A minibinder for DNA topoisomerase 6 subunit A

The starting design is a 73-residue minibinder modelled against bacterial DNA topoisomerase 6 subunit A. Every structure and outcome here comes from computational prediction, with no assay behind it.

Target sequence: MGGVPTRATRRFIRLLSDKQNLPVYCFVDCDPYGFTNIYRTLKVGSGNAAHINRFLCVPRTRFLGVTPQDITDFGLQDATHPLSATDIKRAQDALRNDPFIMANPQWIAAIKQLLQMGVRAEQQALAKWGLNYVIDDYLPKKLANTNGFLP

Starting design: MSPLPWDDPDGRPYAAYRDRDGRIRIRRLDPEDSADPAAAAARRIMEIFRRYAGRPEPHAIFIPNFDRLLRAQ

The predicted pose of the binder on its target:
Amino acid sequence: MGGVPTRATRRFIRLLSDKQNLPVYCFVDCDPYGFTNIYRTLKVGSGNAAHINRFLCVPRTRFLGVTPQDITDFGLQDATHPLSATDIKRAQDALRNDPFIMANPQWIAAIKQLLQMGVRAEQQALAKWGLNYVIDDYLPKKLANTNGFLP
Amino acid sequence: MSPLPWDDPDGRPYAAYRDRDGRIRIRRLDPEDSADPAAAAARRIMEIFRRYAGRPEPHAIFIPNFDRLLRAQ
Repeated sequence: MGGVPTRATRRFIRLLSDKQNLPVYCFVDCDPYGFTNIYRTLKVGSGNAAHINRFLCVPRTRFLGVTPQDITDFGLQDATHPLSATDIKRAQDALRNDPFIMANPQWIAAIKQLLQMGVRAEQQALAKWGLNYVIDDYLPKKLANTNGFLP
Repeated sequence: MSPLPWDDPDGRPYAAYRDRDGRIRIRRLDPEDSADPAAAAARRIMEIFRRYAGRPEPHAIFIPNFDRLLRAQ
């Protein structure tokens, strides 16, 4: 499935963020692909190309959602899917081998929580009553308490 | 070398999202463009950020599957 930001997209968002020193938020599915392939690439870059990643990442990015805790807080249990074998392997590999995840206790806890729950949730699970729920209820509640964001 | 999106003198926020063709698009929010459902939804989302995120306002929200959210209506 796509969604991983290209080098050009990351550079554009980085320049946009730097020009006005404003935060960037990431809103993706609650699954290991969203965490490690989409968010992580935007936040710190891909692979181990550290010198190239300095300008191809957006350090001021925060993970707004969907978090594993959102599944509980917003009652998404009926709109989840079981983690696939690939999902489980990605999550376990991130916990064991990804320096960004391993350095962030909040990410470690979130990924372990997802594995314990054994499910993933798509963003549209929040759209129980359509897009208006996301815009008028979910986003305001997340923004009112940014402790629910992941770094 | 034209720094188009980040040199907007109005300082309006931008949204980065994935359209139905799988391309990542950067869109300046325009309150007068009510005919485009994607722009209208992005505008509503950025207004929520303006009200609740405090200062400074977020400059971008990255939603790679934005078209799926639009269709959830």

The binder's fourth strand pairs with a target strand through backbone hydrogen bonds to Tyr25 and Phe27. Its first three strands lie against the target's N-terminal region, around Phe12. Its first helix covers the target's helical surface from Ile135 to Leu143, while its second reaches the target's Asp29, Glu122, Gln123 and Gln124. Each design below is made from, and compared with, the current lead, initially the starting design.

1. Three binder mutations come together: tyrosine 14 to leucine, alanine 60 to leucine and proline 64 to leucine. Tyr14, in strand 2, touches target Leu16. Ala60, in strand 4, touches target Val24 and pairs with Tyr25, and the loop residue Pro64 rests against target Gly3, Val28 and Ile38. The calculation disfavors the combination, and no reliable pose emerges. Crowding at the paired strand or a loosened loop could be responsible, but no single mutation can be blamed.

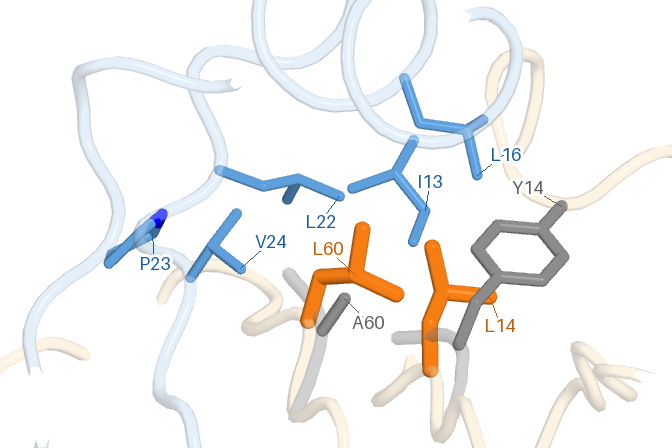
Binder Ala60 and Tyr14 to leucine near target Leu16, Leu22 and Val24, with old side chains gray, new ones orange and target residues blue. These views use one predicted model apiece and draw its polar contacts as dashes; the text follows the consensus of the predictions, so the two can differ.

2. Binder glutamate 57 to phenylalanine changes a loop residue with no consistent target contact. This design is disfavored, and the model cannot place it with confidence. The contacts offer no explanation, though an exposed loop may suit a charged residue better than an oily ring.

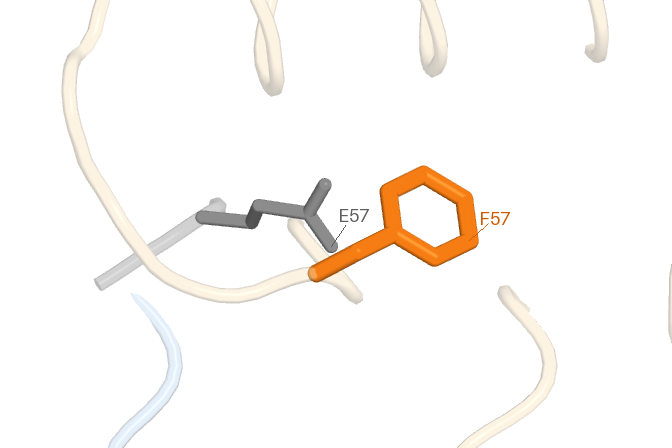
Binder Glu57 to phenylalanine, with no target residue near enough to draw.

3. Binder aspartate 7 to serine alters strand 1, where the aspartate has no lasting contact with the target. The calculation favors it, making it the current lead. Ser7 only grazes target Gln20 and Leu22. Binder Leu4 gains contact with target Ile13, while binder Trp6 and Phe49 lose target Lys19 and Leu64, respectively. The benefit is probably indirect, perhaps a resettling of the strand.

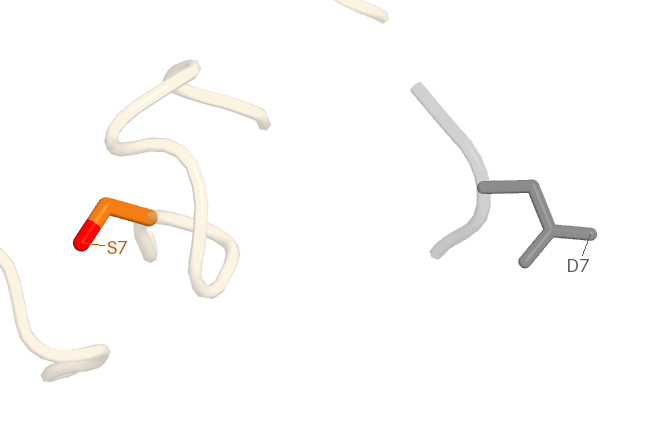
Binder Asp7 to serine, with the old binder superimposed on the new pose and no target residue near enough to draw.

4. Binder phenylalanine 62 to glutamate changes a strand 4 residue that nestles against target Pro5, Ile13 and Leu42 and forms backbone hydrogen bonds with Tyr25 and Phe27. It is strongly disfavored, leaving no dependable pose. A carboxylate is costly to remove from water, and these nonpolar neighbors probably offer nothing in return.

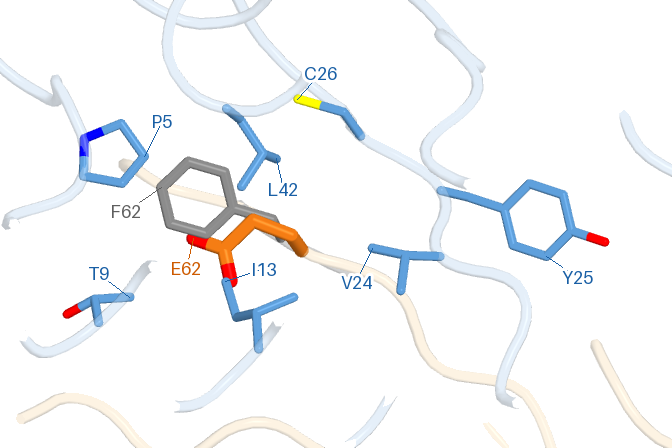
Binder Phe62 to glutamate among target Pro5, Ile13, Tyr25 and Leu42.

5. In strand 2, binder arginine 18 to glutamate reverses the charge of a residue that just brushes target Thr6 and Thr9. The design is favored and becomes the current lead. Glu18 hydrogen-bonds to both threonines and sits against Thr6, and binder Ile24 picks up target Ala8. Threonine hydroxyls are good partners for a carboxylate, although shedding the long, positive arginine may matter as much as the new bonds.

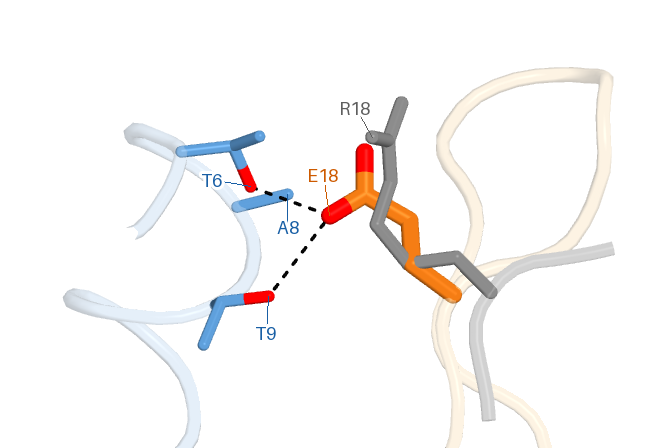
Binder Arg18 to glutamate beside target Thr6, Ala8 and Thr9.

6. Binder leucine 4 to threonine shortens a strand 1 side chain lying on target Phe12 and Ile13. The calculation is indifferent, so Leu4 stays. Thr4 keeps Ile13 but gives up Phe12, and binder Phe62 gains target Thr9. This edge of the interface appears to tolerate a smaller, more polar residue.

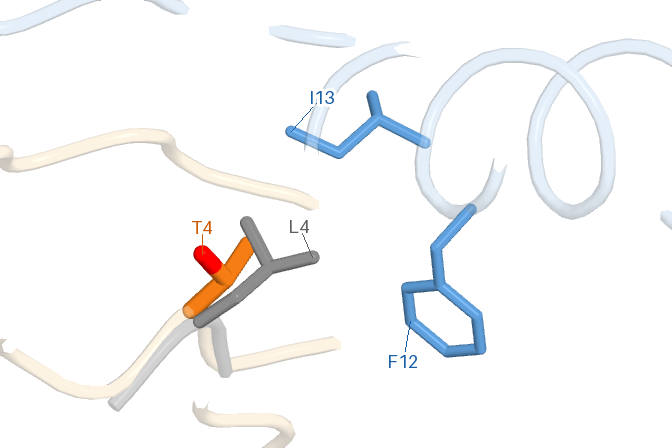
Binder Leu4 to threonine beside target Phe12 and Ile13.

7. Also in strand 1, binder tryptophan 6 to tyrosine replaces the ring that covers target Phe12 and Leu16. This mutation is favored by the calculation and carried forward. Tyr6 touches the same residues, and binder Leu69 gains target Gln124. The smaller aromatic ring may fit this nonpolar patch more comfortably, but the contacts do not clearly explain the gain.

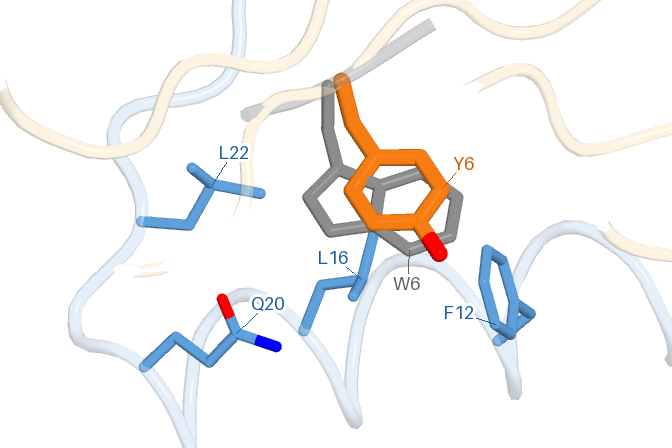
Binder Trp6 to tyrosine near target Phe12, Leu16, Gln20 and Leu22.

8. Binder alanine 72 to isoleucine enlarges a helix 2 residue that touches target Gln124. The design is neither favored nor disfavored, and is set aside. Ile72 extends the contact to target Ala127 and Gly130. There seems to be room here, but covering more surface does not automatically improve a design.

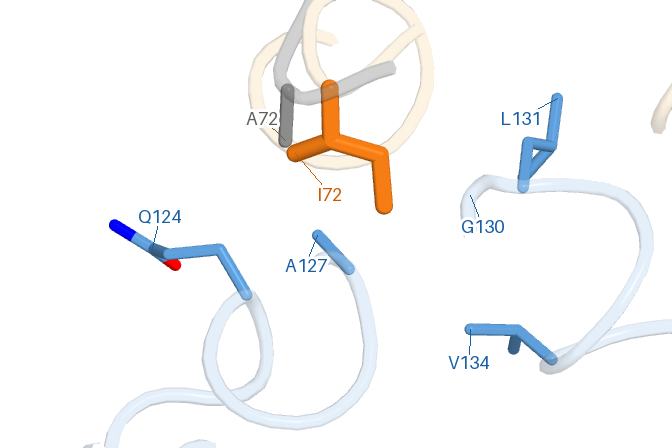
Binder Ala72 to isoleucine facing target Gln124, Ala127 and Gly130.

9. Binder tyrosine 52 to aspartate removes a helix 1 ring that lies over target Pro140 and Leu143. The calculation strongly disfavors this and finds no convincing pose. Aromatic faces sit well against proline and leucine, whereas a short, charged aspartate probably leaves both uncovered.

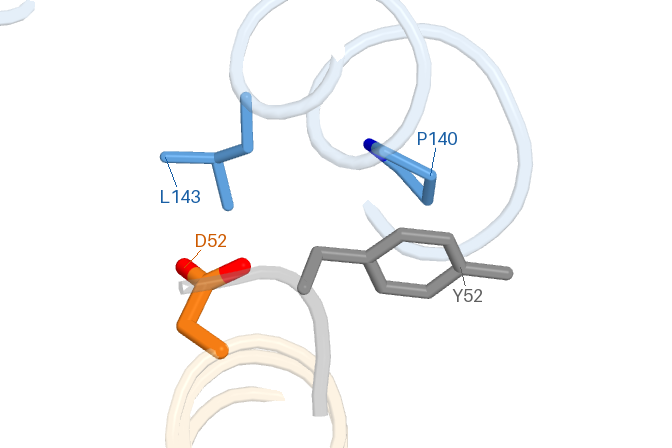
Binder Tyr52 to aspartate near target Pro140 and Leu143, with the variant superimposed on the earlier pose.

10. Binder glutamate 18 to proline replaces the strand 2 residue that hydrogen-bonds to target Thr6 and Thr9. The result is essentially unchanged, and the current lead keeps Glu18. Pro18 simply rests against Thr9. Since the hydrogen bonds can go at little cost, the gain in design 5 may owe more to removing arginine.

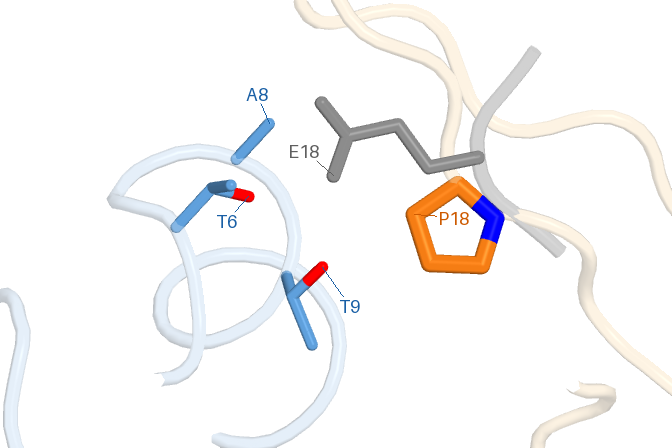
Binder Glu18 to proline beside target Thr6, Ala8 and Thr9.

11. This design combines binder isoleucine 24 to phenylalanine, alanine 60 to tryptophan and proline 64 to glutamine. Ile24, in strand 3, touches target Ala8 and Phe12. Ala60 touches target Leu22 and pairs with Pro23 and Tyr25, while Pro64 meets target Gly3, Val28 and Ile38. The set is strongly disfavored. Phe24 shifts to target Thr9, and Trp60 spreads over target Phe12, Leu16, Leu22 and Val24 but loses the backbone bond to Pro23. Gln64 adds hydrogen bonds to target Phe27, Asp29 and Gln123. Meanwhile, binder Leu4, Tyr6 and Pro9 lose target Ile13, Phe12 and Gln20, respectively. The added bulk may displace the binder's N-terminal segment, though the three effects cannot be separated.

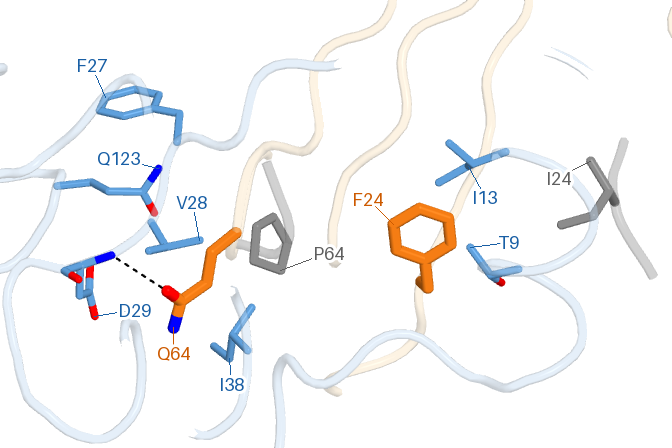
Binder Pro64 to glutamine and Ile24 to phenylalanine, with target Thr9, Phe27, Val28, Asp29 and Gln123.

12. Binder isoleucine 45 to glutamate alters the face of helix 1 that meets target Ile135 and Leu139. It is heavily disfavored by the calculation, with no trustworthy pose. The likely cause is a charge placed between two hydrophobic surfaces, without a partner to compensate.

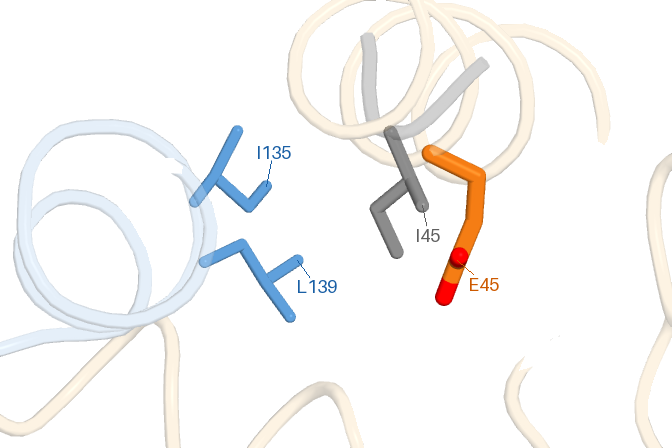
Binder Ile45 to glutamate near target Ile135 and Leu139, with the variant superimposed on the earlier pose.

13. The binder's helices receive three mutations: alanine 41 to leucine, isoleucine 48 to valine and alanine 72 to leucine. In helix 1, Ala41 scarcely reaches target Leu131 and Ile135, and Ile48 lies on Ile135, Leu139 and Pro140. In helix 2, Ala72 touches target Gln124. The calculation favors the trio, and all three enter the current lead. Leu41 now packs against both its neighbors, Val48 keeps the isoleucine's contacts, and Leu72 adds target Ala127. Binder Arg68 gains a salt bridge to target Glu122, while binder Leu69 loses Gln123 and Gln124. Fuller hydrophobic coverage is a plausible reason, but the credit belongs to the set.

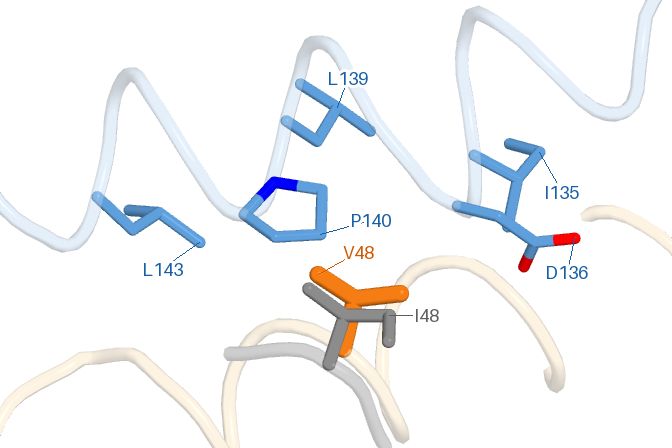
Binder Ile48 to valine against target Ile135, Leu139 and Pro140.

14. Binder phenylalanine 62 to glutamate returns in the new background, where the ring touches target Pro5 and Leu42 and the backbone pairs with Tyr25 and Phe27. Again it is strongly disfavored. This time a pose holds, and Glu62 keeps the backbone bonds and Leu42. It loses Pro5, however, and binder Arg44 loses its salt bridge to target Asp136. Strand pairing apparently cannot make up for a charge in this nonpolar site.

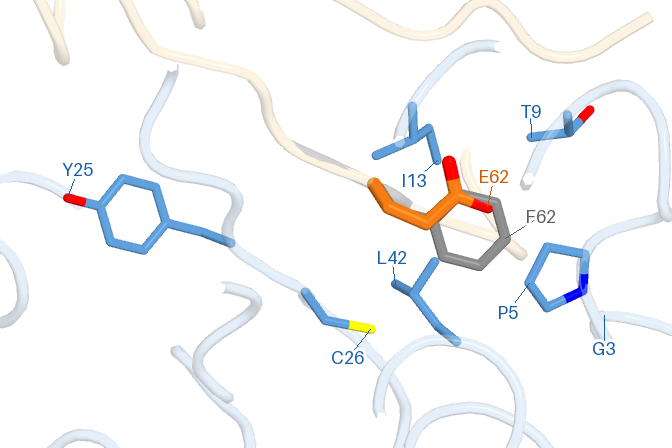
Binder Phe62 to glutamate among target Gly3, Pro5, Tyr25 and Leu42.

15. Binder asparagine 65 to proline changes a loop residue in faint contact with target Asp29 and Gln123. The calculation disfavors it. Pro65 retains only a light touch on Gln123. So small a change in contacts explains little, but a second proline directly after binder Pro64 may overconstrain the backbone leading into helix 2.

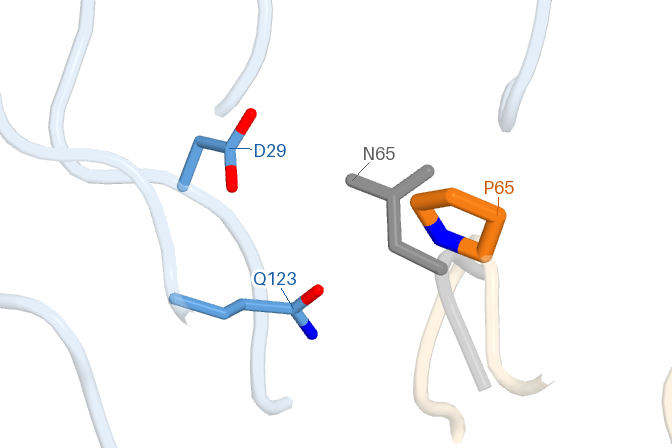
Binder Asn65 to proline near target Asp29 and Gln123.

16. Binder leucine 4 to threonine is tried again, with the leucine still on target Phe12 and Ile13. It makes no appreciable difference and is not kept. Thr4 holds only Ile13, while binder Phe62 gains target Thr9 and Ile13. A similar result in two backgrounds suggests that this position is forgiving.

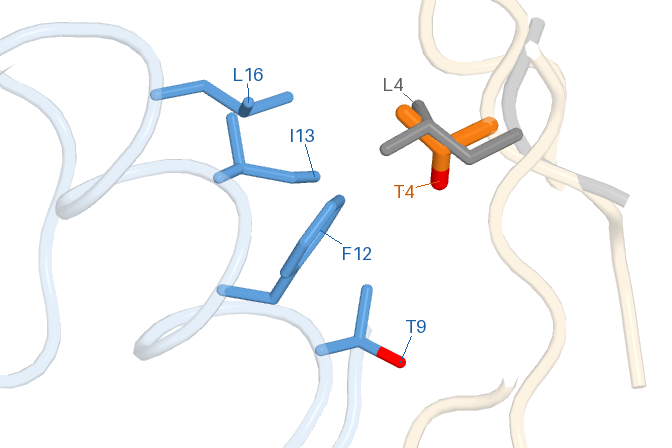
Binder Leu4 to threonine near target Thr9, Phe12, Ile13 and Leu16.

17. Binder leucine 69 to phenylalanine enlarges a helix 2 residue that lightly touches target Phe27, Gln123 and Leu131. This design is disfavored by the calculation. Phe69 packs against all three and reaches target Val134, but binder Arg68 loses its salt bridge to target Glu122. The ring may nudge the helix, trading a useful charge pair for extra packing.

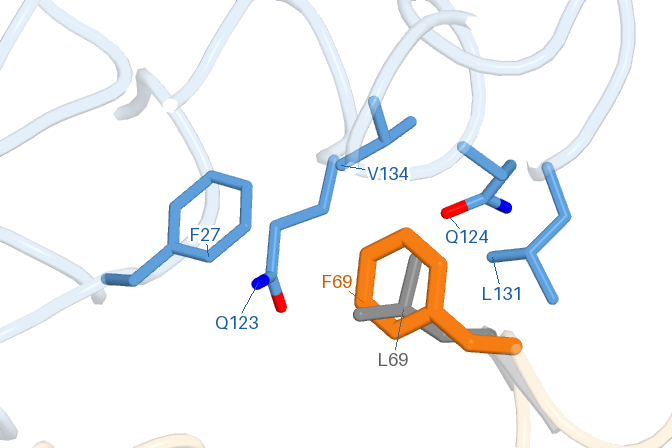
Binder Leu69 to phenylalanine among target Phe27, Gln123, Leu131 and Val134.

Design 13 is the best overall. The calculation strongly favors it over the start and predicts its interface with confidence. It carries the binder substitutions Tyr6, Ser7, Glu18, Leu41, Val48 and Leu72.

Final design: MSPLPYSDPDGRPYAAYEDRDGRIRIRRLDPEDSADPAAALARRIMEVFRRYAGRPEPHAIFIPNFDRLLRLQ

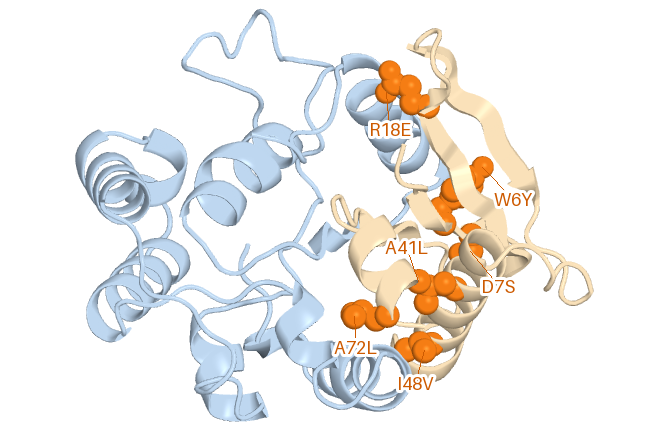
The whole final complex, with the target pale blue, the binder pale orange and side chains that differ from the start as orange spheres.

For this target, the predictions favor a paired strand flanked by hydrophobic packing. Binder residues 60 and 62 supply backbone bonds to target Pro23, Tyr25 and Phe27. The clearest side-chain preferences are for binder Phe62 against target Pro5 and Leu42, Ile45 against Ile135 and Leu139, and Tyr52 against Pro140 and Leu143. An acidic replacement at any of these is strongly disfavored.

Around this core, the predictions favor tyrosine over tryptophan at binder position 6, serine over aspartate at 7, and glutamate or proline over arginine at 18. Binder Leu41, Val48 and Leu72 are favored as a group. The final model also has salt bridges from binder Arg44 to target Asp136, and from binder Arg68 to target Asp29 and Glu122, although neither arginine is tested directly.

The predictions argue against phenylalanine at binder positions 57 and 69 and proline at 65. They also caution against enlarging Ala60 and replacing Pro64, changes tested only in combinations. Extra contacts alone do not earn a better prediction, especially when they displace existing ones.